Supplementary Note: Stepwise substitution of a 63-residue minibinder directed at a DUF4242 domain-containing protein

The site considered here poses a mixed chemical problem. Small and aromatic target residues (A15, A18, A22, Y74 and F77) offer a modest nonpolar surface, but acidic residues crowd around it: E14, E17, E24, E30, D73 and E76. A single lysine, K21, sits among them. A binder must therefore cover the nonpolar patch without burying unpaired charge, and must answer the acids at its rim. The target is a DUF4242 domain-containing protein from Pseudomonadota, and the sequence may represent one domain of it.

Target sequence: MNNYIVTHTFKSKEAKEAFAKAGEGISEEEQIQSMTGENAACQMSWETPGDSLTMFCYWKAKSPDDVNTMLADYNEFFEPHQFELTNEPIKFTA

Starting binder sequence: QKRKPLTKEEVLDAARYYLRVMEGRPDLSPEELEKIEEIAEKKKIATHFEAFKIAREVAREAQ

The predicted pose of the binder on its target:
Amino acid sequence: MNNYIVTHTFKSKEAKEAFAKAGEGISEEEQIQSMTGENAACQMSWETPGDSLTMFCYWKAKSPDDVNTMLADYNEFFEPHQFELTNEPIKFTA
Amino acid sequence: QKRKPLTKEEVLDAARYYLRVMEGRPDLSPEELEKIEEIAEKKKIATHFEAFKIAREVAREAQ
């Protein structure tokens, strides 16, 4: 398993809004389950406020392709994802 | 935690929204409408995400 910081860029403001609409009513537990698999698991996610078109995620995954596979149903909202391979994170606060 | 399913009309509205926003289409075709209604009667559709996936799949089949 490698560590990736993944930058998701929405295709448009409309795509960002549709993505938010898609998530209405999905529980945190269901969201975690859908983002956790043998080959890739999302560890943390940051949405951005306002008109920003970016979203950031920390993934543990075997490859970028495994992340794209986990996100197959979501990829339509985004430009191709940008992957940065990283070392293990250092957490400075609880 | 149990979630109240979307009504058939809510599913159709979500499908129209998805096609308009993501694919630039003004409405469902009669064939697409019938297929989505059939799916909504047989399956619990609890979220807009599920409705959007159904809309995408049905639109692709109808092409």

All structures and binding effects described below are computed; plausible as they may be, none has been measured. Each step altered the working design, meaning the best predicted binder so far, and a step replaced it only if predicted to bind better. Residues are numbered along each chain.

In the starting model, binder helix 1 lay against the target helix containing A15, A18 and K21 through Y17, Y18, V21 and M22. Binder helix 3 contributed H48, F49, F52, K53 and R56, reaching K21, A22 and the acids D73 and E76. In the loops, R3 paired with target E30 and T47 rested on I26.

1. The first step was F49→L, at the start of binder helix 3. F49 packed against target A22, I26, D73 and Y74, and its backbone hydrogen-bonded with that of A22. Flagging F49→L: probably tighter than the starting design. L49 kept A22, D73 and Y74 but lost I26 and the backbone hydrogen bond. The contacts alone do not explain the gain; a smaller, still nonpolar side chain may simply have fitted more easily. L49 was carried forward.

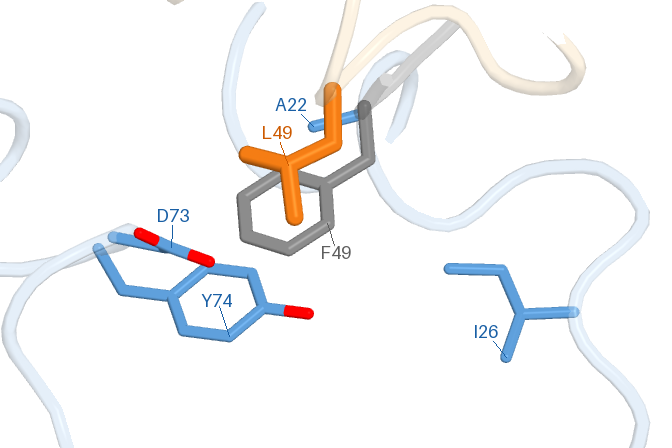
Close-up of F49→L, with the old side chain in gray, the new one in orange and target residues A22, I26, D73 and Y74 in blue. The close-ups each come from a single predicted structure, whose polar contacts are dashed; the discussion ignores those that don't recur across predictions.

2. Two substitutions on helix 3 came together, H48→N and R56→K. H48 packed on target K21, while R56 packed on E76 and formed a salt bridge with it. Scored H48→N with R56→K. Predicted verdict: gain. The N48 side chain hydrogen-bonded to the backbone of K21 and packed on K21 and A22; K56 kept the salt bridge; and binder Q1 gained a hydrogen bond to S27. The new polar contact at position 48 may have helped, but the two changes were not separated. Both entered the working design.

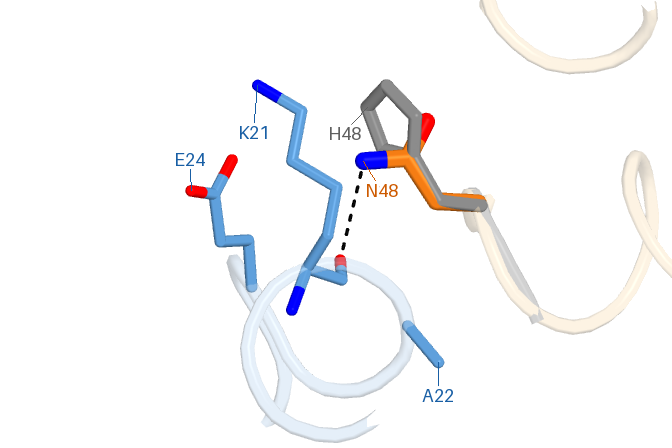
Close-up of H48→N beside target residues K21, A22 and E24.

3. Y18→W replaced one aromatic residue with a larger one on helix 1. Y18 packed on target E76 and hydrogen-bonded to it. Y18→W was expected to lower affinity for the target. W18 packed on both E76 and F77, but the hydrogen bond to E76 was gone, as was the one from Q1 to S27. Extra aromatic surface apparently did not repay the lost polar contact with the acid. Y18 was retained.

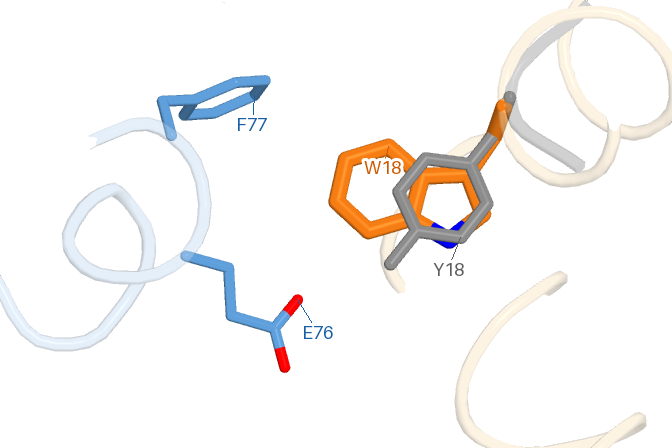
Close-up of Y18→W beside target residues E76 and F77.

4. Next came Y18→K together with L49→R. Y18 still held E76 by packing and a hydrogen bond; L49 packed on A22, D73 and Y74, and its backbone hydrogen bond with A22 was present again. By prediction, the pair left the binder a weaker binder. K18 formed a salt bridge with E76, and R49 kept the backbone bond, packed on A22, I26 and Y74, and hydrogen-bonded to Y74. The Q1 bond to S27 disappeared. Placing charge where leucine had covered nonpolar surface may have been costly, although either substitution could be responsible. Neither was kept.

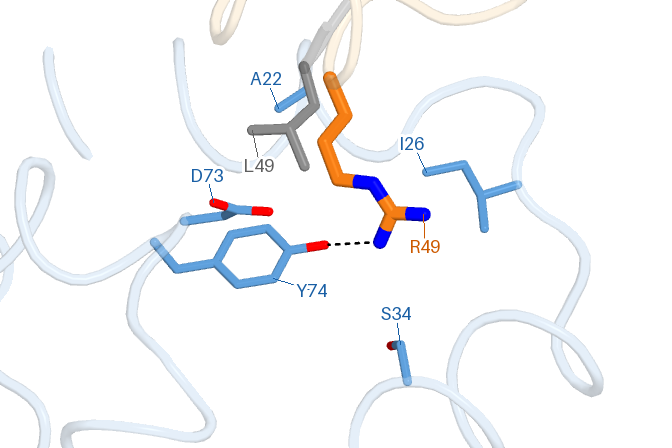
Close-up of L49→R beside target residues A22, I26, S34, D73 and Y74.

5. L49→S tested a small polar side chain at the same place, where leucine packed on A22, D73 and Y74. The predicted effect of L49→S on binding was negative. S49 retained the backbone hydrogen bond but packed only on A22. Elsewhere, F52 lost its contact with F77, and Q1 its bond to S27. Serine is probably too small and too polar to cover this surface. The working design stayed as it was.

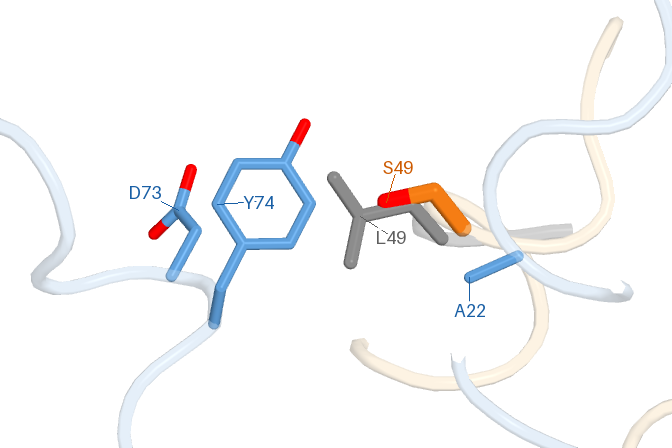
Close-up of L49→S beside target residues A22, D73 and Y74.

6. N48→D exchanged a neutral side chain for a negative one of similar size. N48 hydrogen-bonded to the backbone of K21 and packed on K21 and A22. Under N48→D, binding to the target was predicted to be worse. D48 gained a salt bridge with K21, yet lost the hydrogen bond to its backbone and came close to the like-charged E24. Contacts made by Q1, T47 and the L49 backbone were also lost. Repulsion from E24 may have offset the attraction to K21. N48 remained.

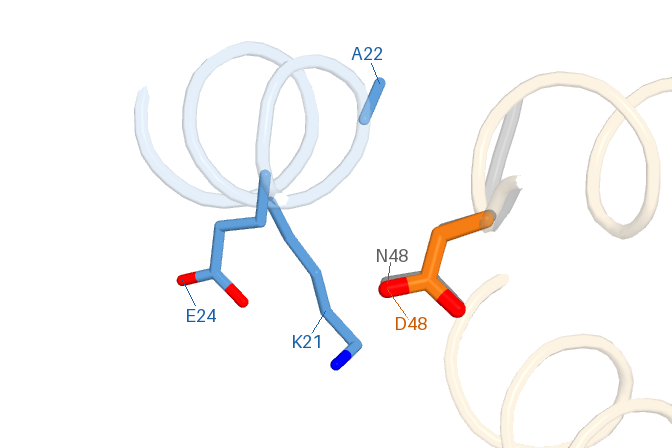
Close-up of N48→D beside target residues K21, A22 and E24.

7. R3→Y, in the N-terminal loop, was combined with Y17→V on helix 1. R3 formed a salt bridge with E30, and Y17 packed on A18 and K21. Flagging R3→Y with Y17→V: probably much looser than the working design. Y3 made no steady contact, and V17 reached only K21. V21, M22 and F52 picked up contacts with A15, E76 and A18 respectively, while M22 lost A15 and Q1 lost S27. Losing a positive charge opposite E30 and aromatic bulk near A18 are both plausible causes, and they cannot be told apart. Both substitutions were dropped.

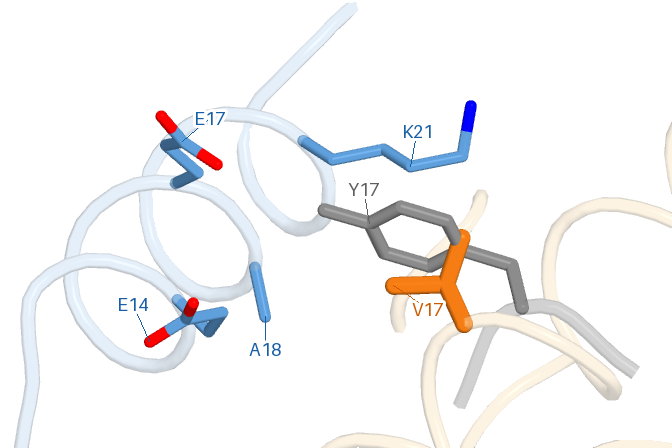
Close-up of Y17→V beside target residues E14, E17, A18 and K21.

8. F52→E placed an acid in the middle of helix 3, where F52 packed on K21, A22 and F77. Scored F52→E. Predicted verdict: a large loss. The model no longer placed the binder reliably on the site, so no new contacts can be read from it. A negative charge replacing a large nonpolar group beside A22 and F77 is a likely reason, even with K21 nearby. F52 was restored.

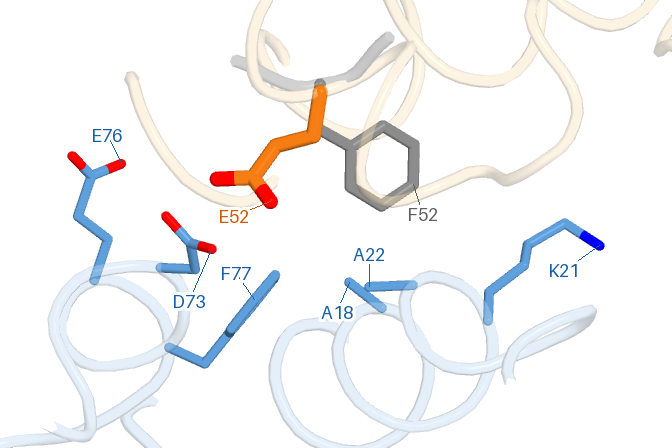
Close-up of F52→E beside target residues A18, K21, A22, D73, E76 and F77.

9. Y17→F and V21→T were made together on helix 1. Y17 packed on A18 and K21, and V21 on E14. The pair was expected to raise affinity for the target. F17 packed on target E17 as well as A18 and K21; T21 still packed on E14; and F52 gained A18. The Q1 bond to S27 and the L49 backbone bond to A22 were lost. Removing the tyrosine hydroxyl may have favored packing here, but the contribution of T21 is unknown. Both substitutions were carried forward.

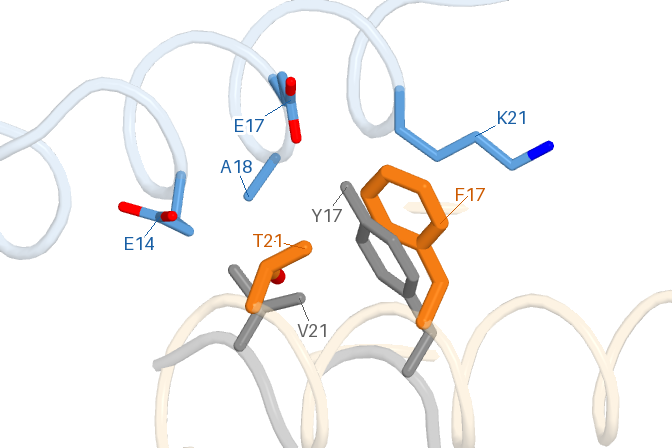
Close-up of Y17→F and V21→T beside target residues E14, E17, A18 and K21.

10. F52→M returned to the middle of helix 3, where F52 now packed on A18, K21, A22 and F77. By prediction, F52→M left the binder a stronger binder. M52 packed only on K21 and A22, but binder D13 gained a salt bridge with K21. The slimmer, flexible methionine may have kept enough nonpolar cover while leaving K21 free to pair with D13. M52 joined the working design.

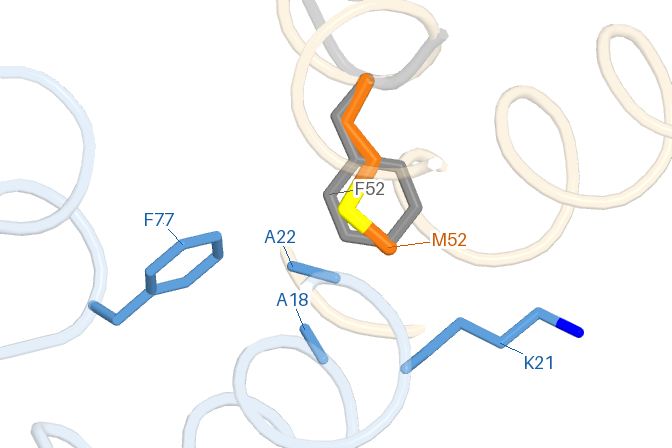
Close-up of F52→M beside target residues A18, K21, A22 and F77.

11. I36→V trimmed a side chain on helix 2 that had no steady contact with the target. The predicted effect of I36→V on binding was neutral. V36 made no steady contact either, which fits a conservative change away from the interface. I36 was kept.

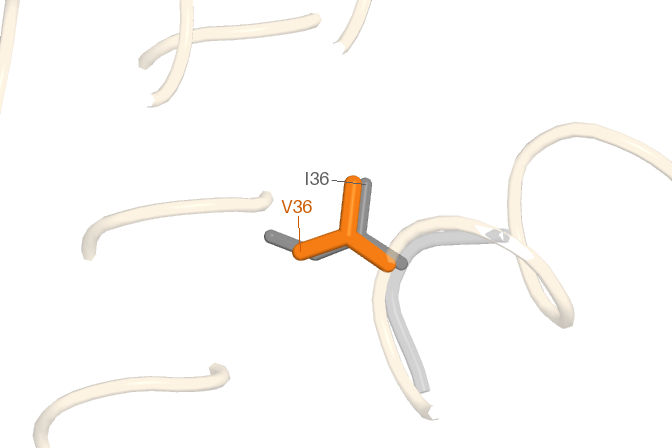
Close-up of I36→V, with no target residue near enough to be drawn.

12. F17→L and Y18→R altered neighboring positions on helix 1. F17 packed on target E17, A18 and K21; Y18 packed on E76 and hydrogen-bonded to it. Under F17→L with Y18→R, binding to the target was predicted to be far worse. L17 kept only K21. R18 packed on E76 and formed a salt bridge with it, and N48 packed on K21, but the D13 salt bridge with K21 was lost. The loss of aromatic surface may have outweighed the added charge pairing, though the two changes were not separated. The working design was unchanged.

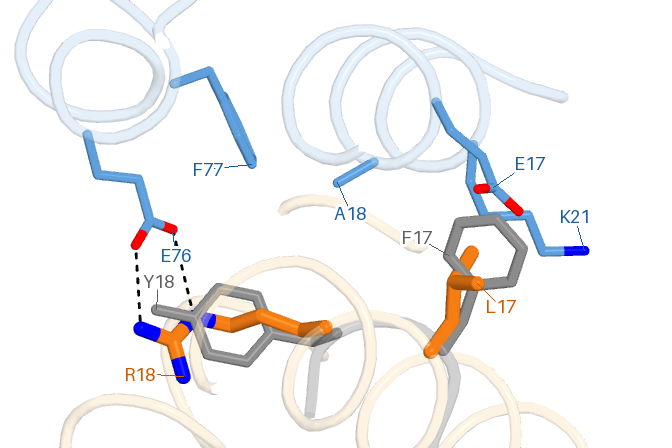
Close-up of F17→L and Y18→R beside target residues E17, A18, K21, E76 and F77.

13. K4→P in the N-terminal loop was paired with E37→A on helix 2. Neither K4 nor E37 steadily touched the target. Flagging K4→P with E37→A: probably looser than the working design. The new residues made no steady contact, and Y18 even gained packing on F77, so the contacts do not explain the loss. Proline's rigidity may have disturbed the binder itself, but E37→A cannot be excluded as the cause. Both original residues stayed.

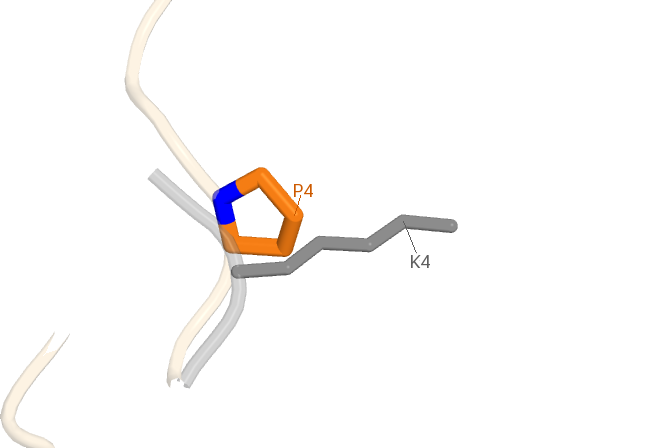
Close-up of K4→P, with no target residue near enough to be drawn.

14. K44→G removed a whole side chain from a loop, one without steady target contact. Scored K44→G. Predicted verdict: neutral. G44 likewise touched nothing steadily, consistent with a lysine that had no partner on the target. K44 was kept.

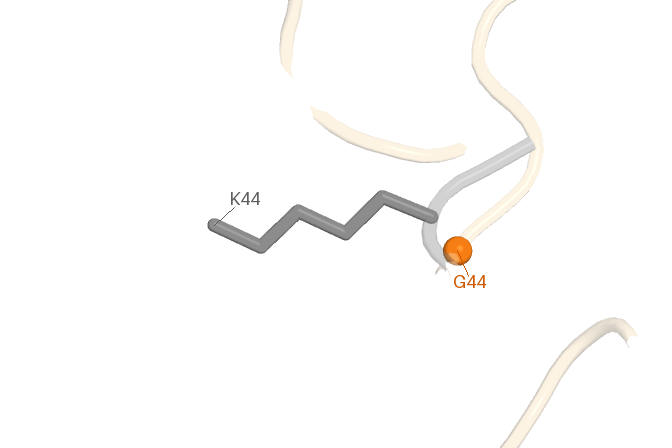
Close-up of K44→G, with no target residue near enough to be drawn.

15. L19→V shortened a helix 1 side chain that made no steady contact with the target. L19→V was expected to leave affinity for the target intact. V19 made no steady contact either, and the change in size was small. L19 was kept.

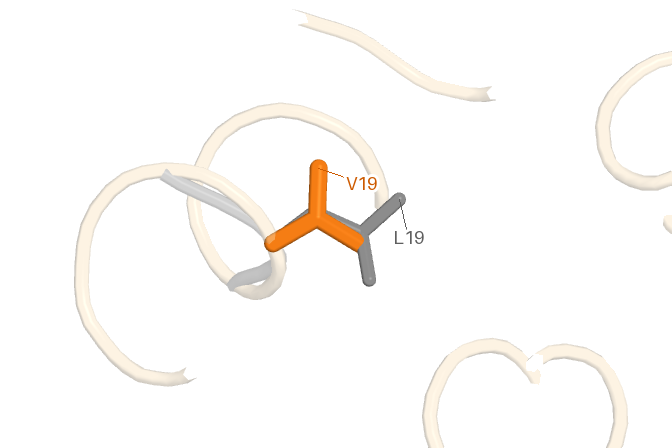
Close-up of L19→V, with no target residue near enough to be drawn.

16. M22→V and L49→F changed two contact residues at once. M22 packed on A15, A18 and F77, and L49 on A22, D73 and Y74. By prediction, the pair left the binder a much weaker binder. No reliable placement on the target emerged, so the new contacts are unknown. Shorter V22 may have covered less nonpolar surface, but F49 may equally have contributed. M22 and L49 stayed.

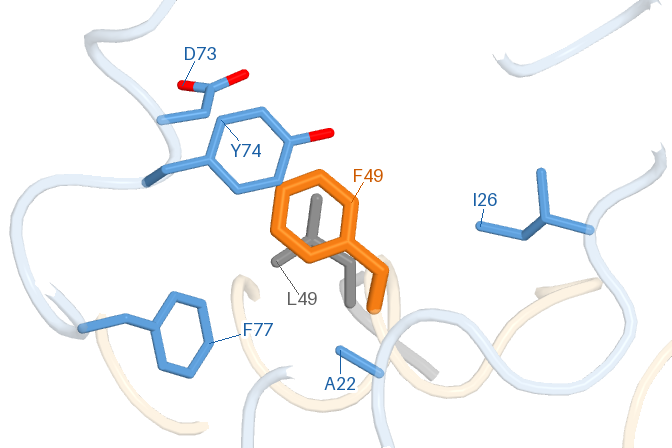
Close-up of L49→F beside target residues A22, I26, D73, Y74 and F77.

17. A14→V on helix 1 was combined with N48→T on helix 3. A14 came only marginally near K21, whereas N48 hydrogen-bonded to the backbone of K21 and packed on A22. The predicted effect of A14→V with N48→T on binding was strongly negative. V14 was no closer to K21. The T48 side chain hydrogen-bonded to the backbone of K21 and A22 but no longer packed on A22, and D13 lost its salt bridge with K21. That lost charge pair may matter, but the share of each substitution is unresolved. Neither was adopted.

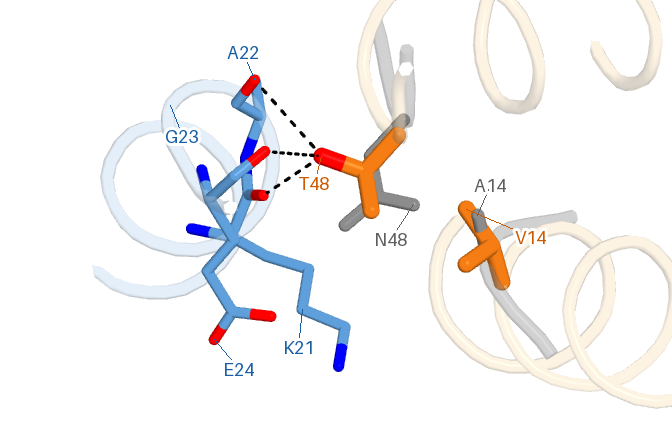
Close-up of N48→T and A14→V beside target residues K21, A22, G23 and E24.

18. R3→N was joined with F17→Y, which restored the original residue at position 17. R3 formed a salt bridge with E30, hydrogen-bonded to the backbone of G25 and packed on I26; F17 packed on target E17, A18 and K21. Under R3→N with F17→Y, binding to the target was predicted to be far worse. N3 kept only a hydrogen bond to E30, and Y17 lost target E17. The loss of positive charge at position 3 is a likely contributor, though not an isolated one. Both substitutions were rejected.

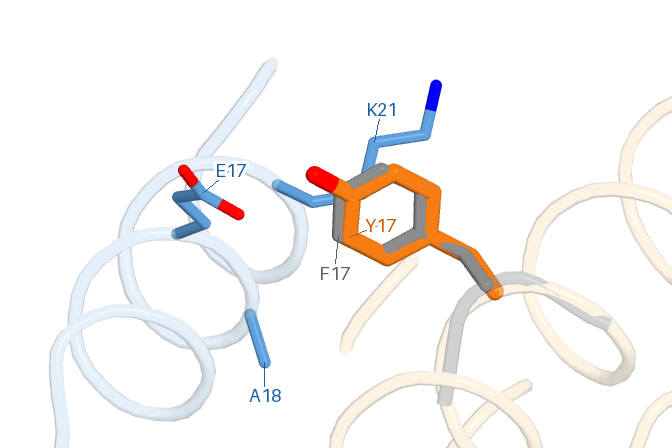
Close-up of F17→Y beside target residues E17, A18 and K21.

The best design overall was therefore the one reached at step 10, carrying N48, L49, K56, F17, T21 and M52. It was predicted to bind far better than the starting design.

Final binder sequence: QKRKPLTKEEVLDAARFYLRTMEGRPDLSPEELEKIEEIAEKKKIATNLEAMKIAKEVAREAQ

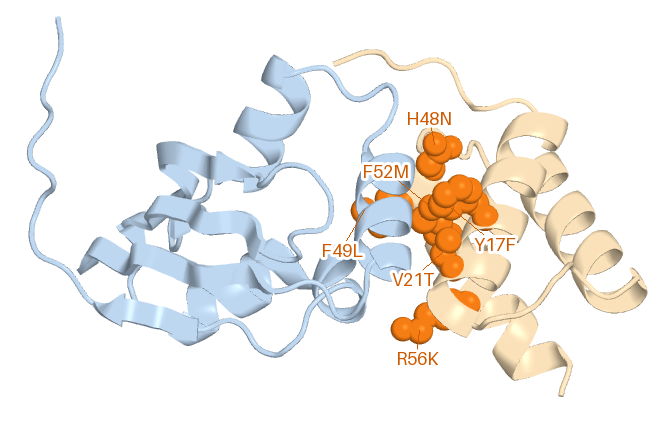
The whole final complex, with the target in pale blue, the binder in pale orange, and side chains that differ from the start shown as orange spheres.

Taken together, the predictions favor a binder that covers the target's nonpolar patch with closely matched side chains and places positive charge at its acidic rim. The clearest evidence concerns binder positions 49 and 52. Leucine was favored over phenylalanine and serine at 49, and methionine over phenylalanine at 52, where glutamate was severely unfavorable. Both positions call for medium-sized nonpolar side chains. Position 22 appears to want methionine, though valine was tried there only alongside F49.

At position 18, tyrosine, which both packs on and hydrogen-bonds to E76, was favored over tryptophan; lysine and arginine also fared worse, but only in combinations. Phenylalanine looks best at 17, against A18 and K21, although every change there was paired with another. Asparagine suits position 48, where aspartate, alone, was unfavorable near E24; the evidence against histidine and threonine is less direct.

Arginine at position 3 answers E30, and both pairs that removed it were predicted to be far worse. K53 and K56 face D73 and E76, and D13 pairs with K21; these charge pairs seem worth keeping, though K53 and D13 were never varied. Small changes at 19, 36 and 44, away from the target, were tolerated, but the K4→P and E37→A pair shows that distance from the interface does not guarantee a harmless change. What the predictions most advise against is negative charge at 48 or 52, and small or charged side chains at 49, with the arginine evidence there less certain because it came with a second change.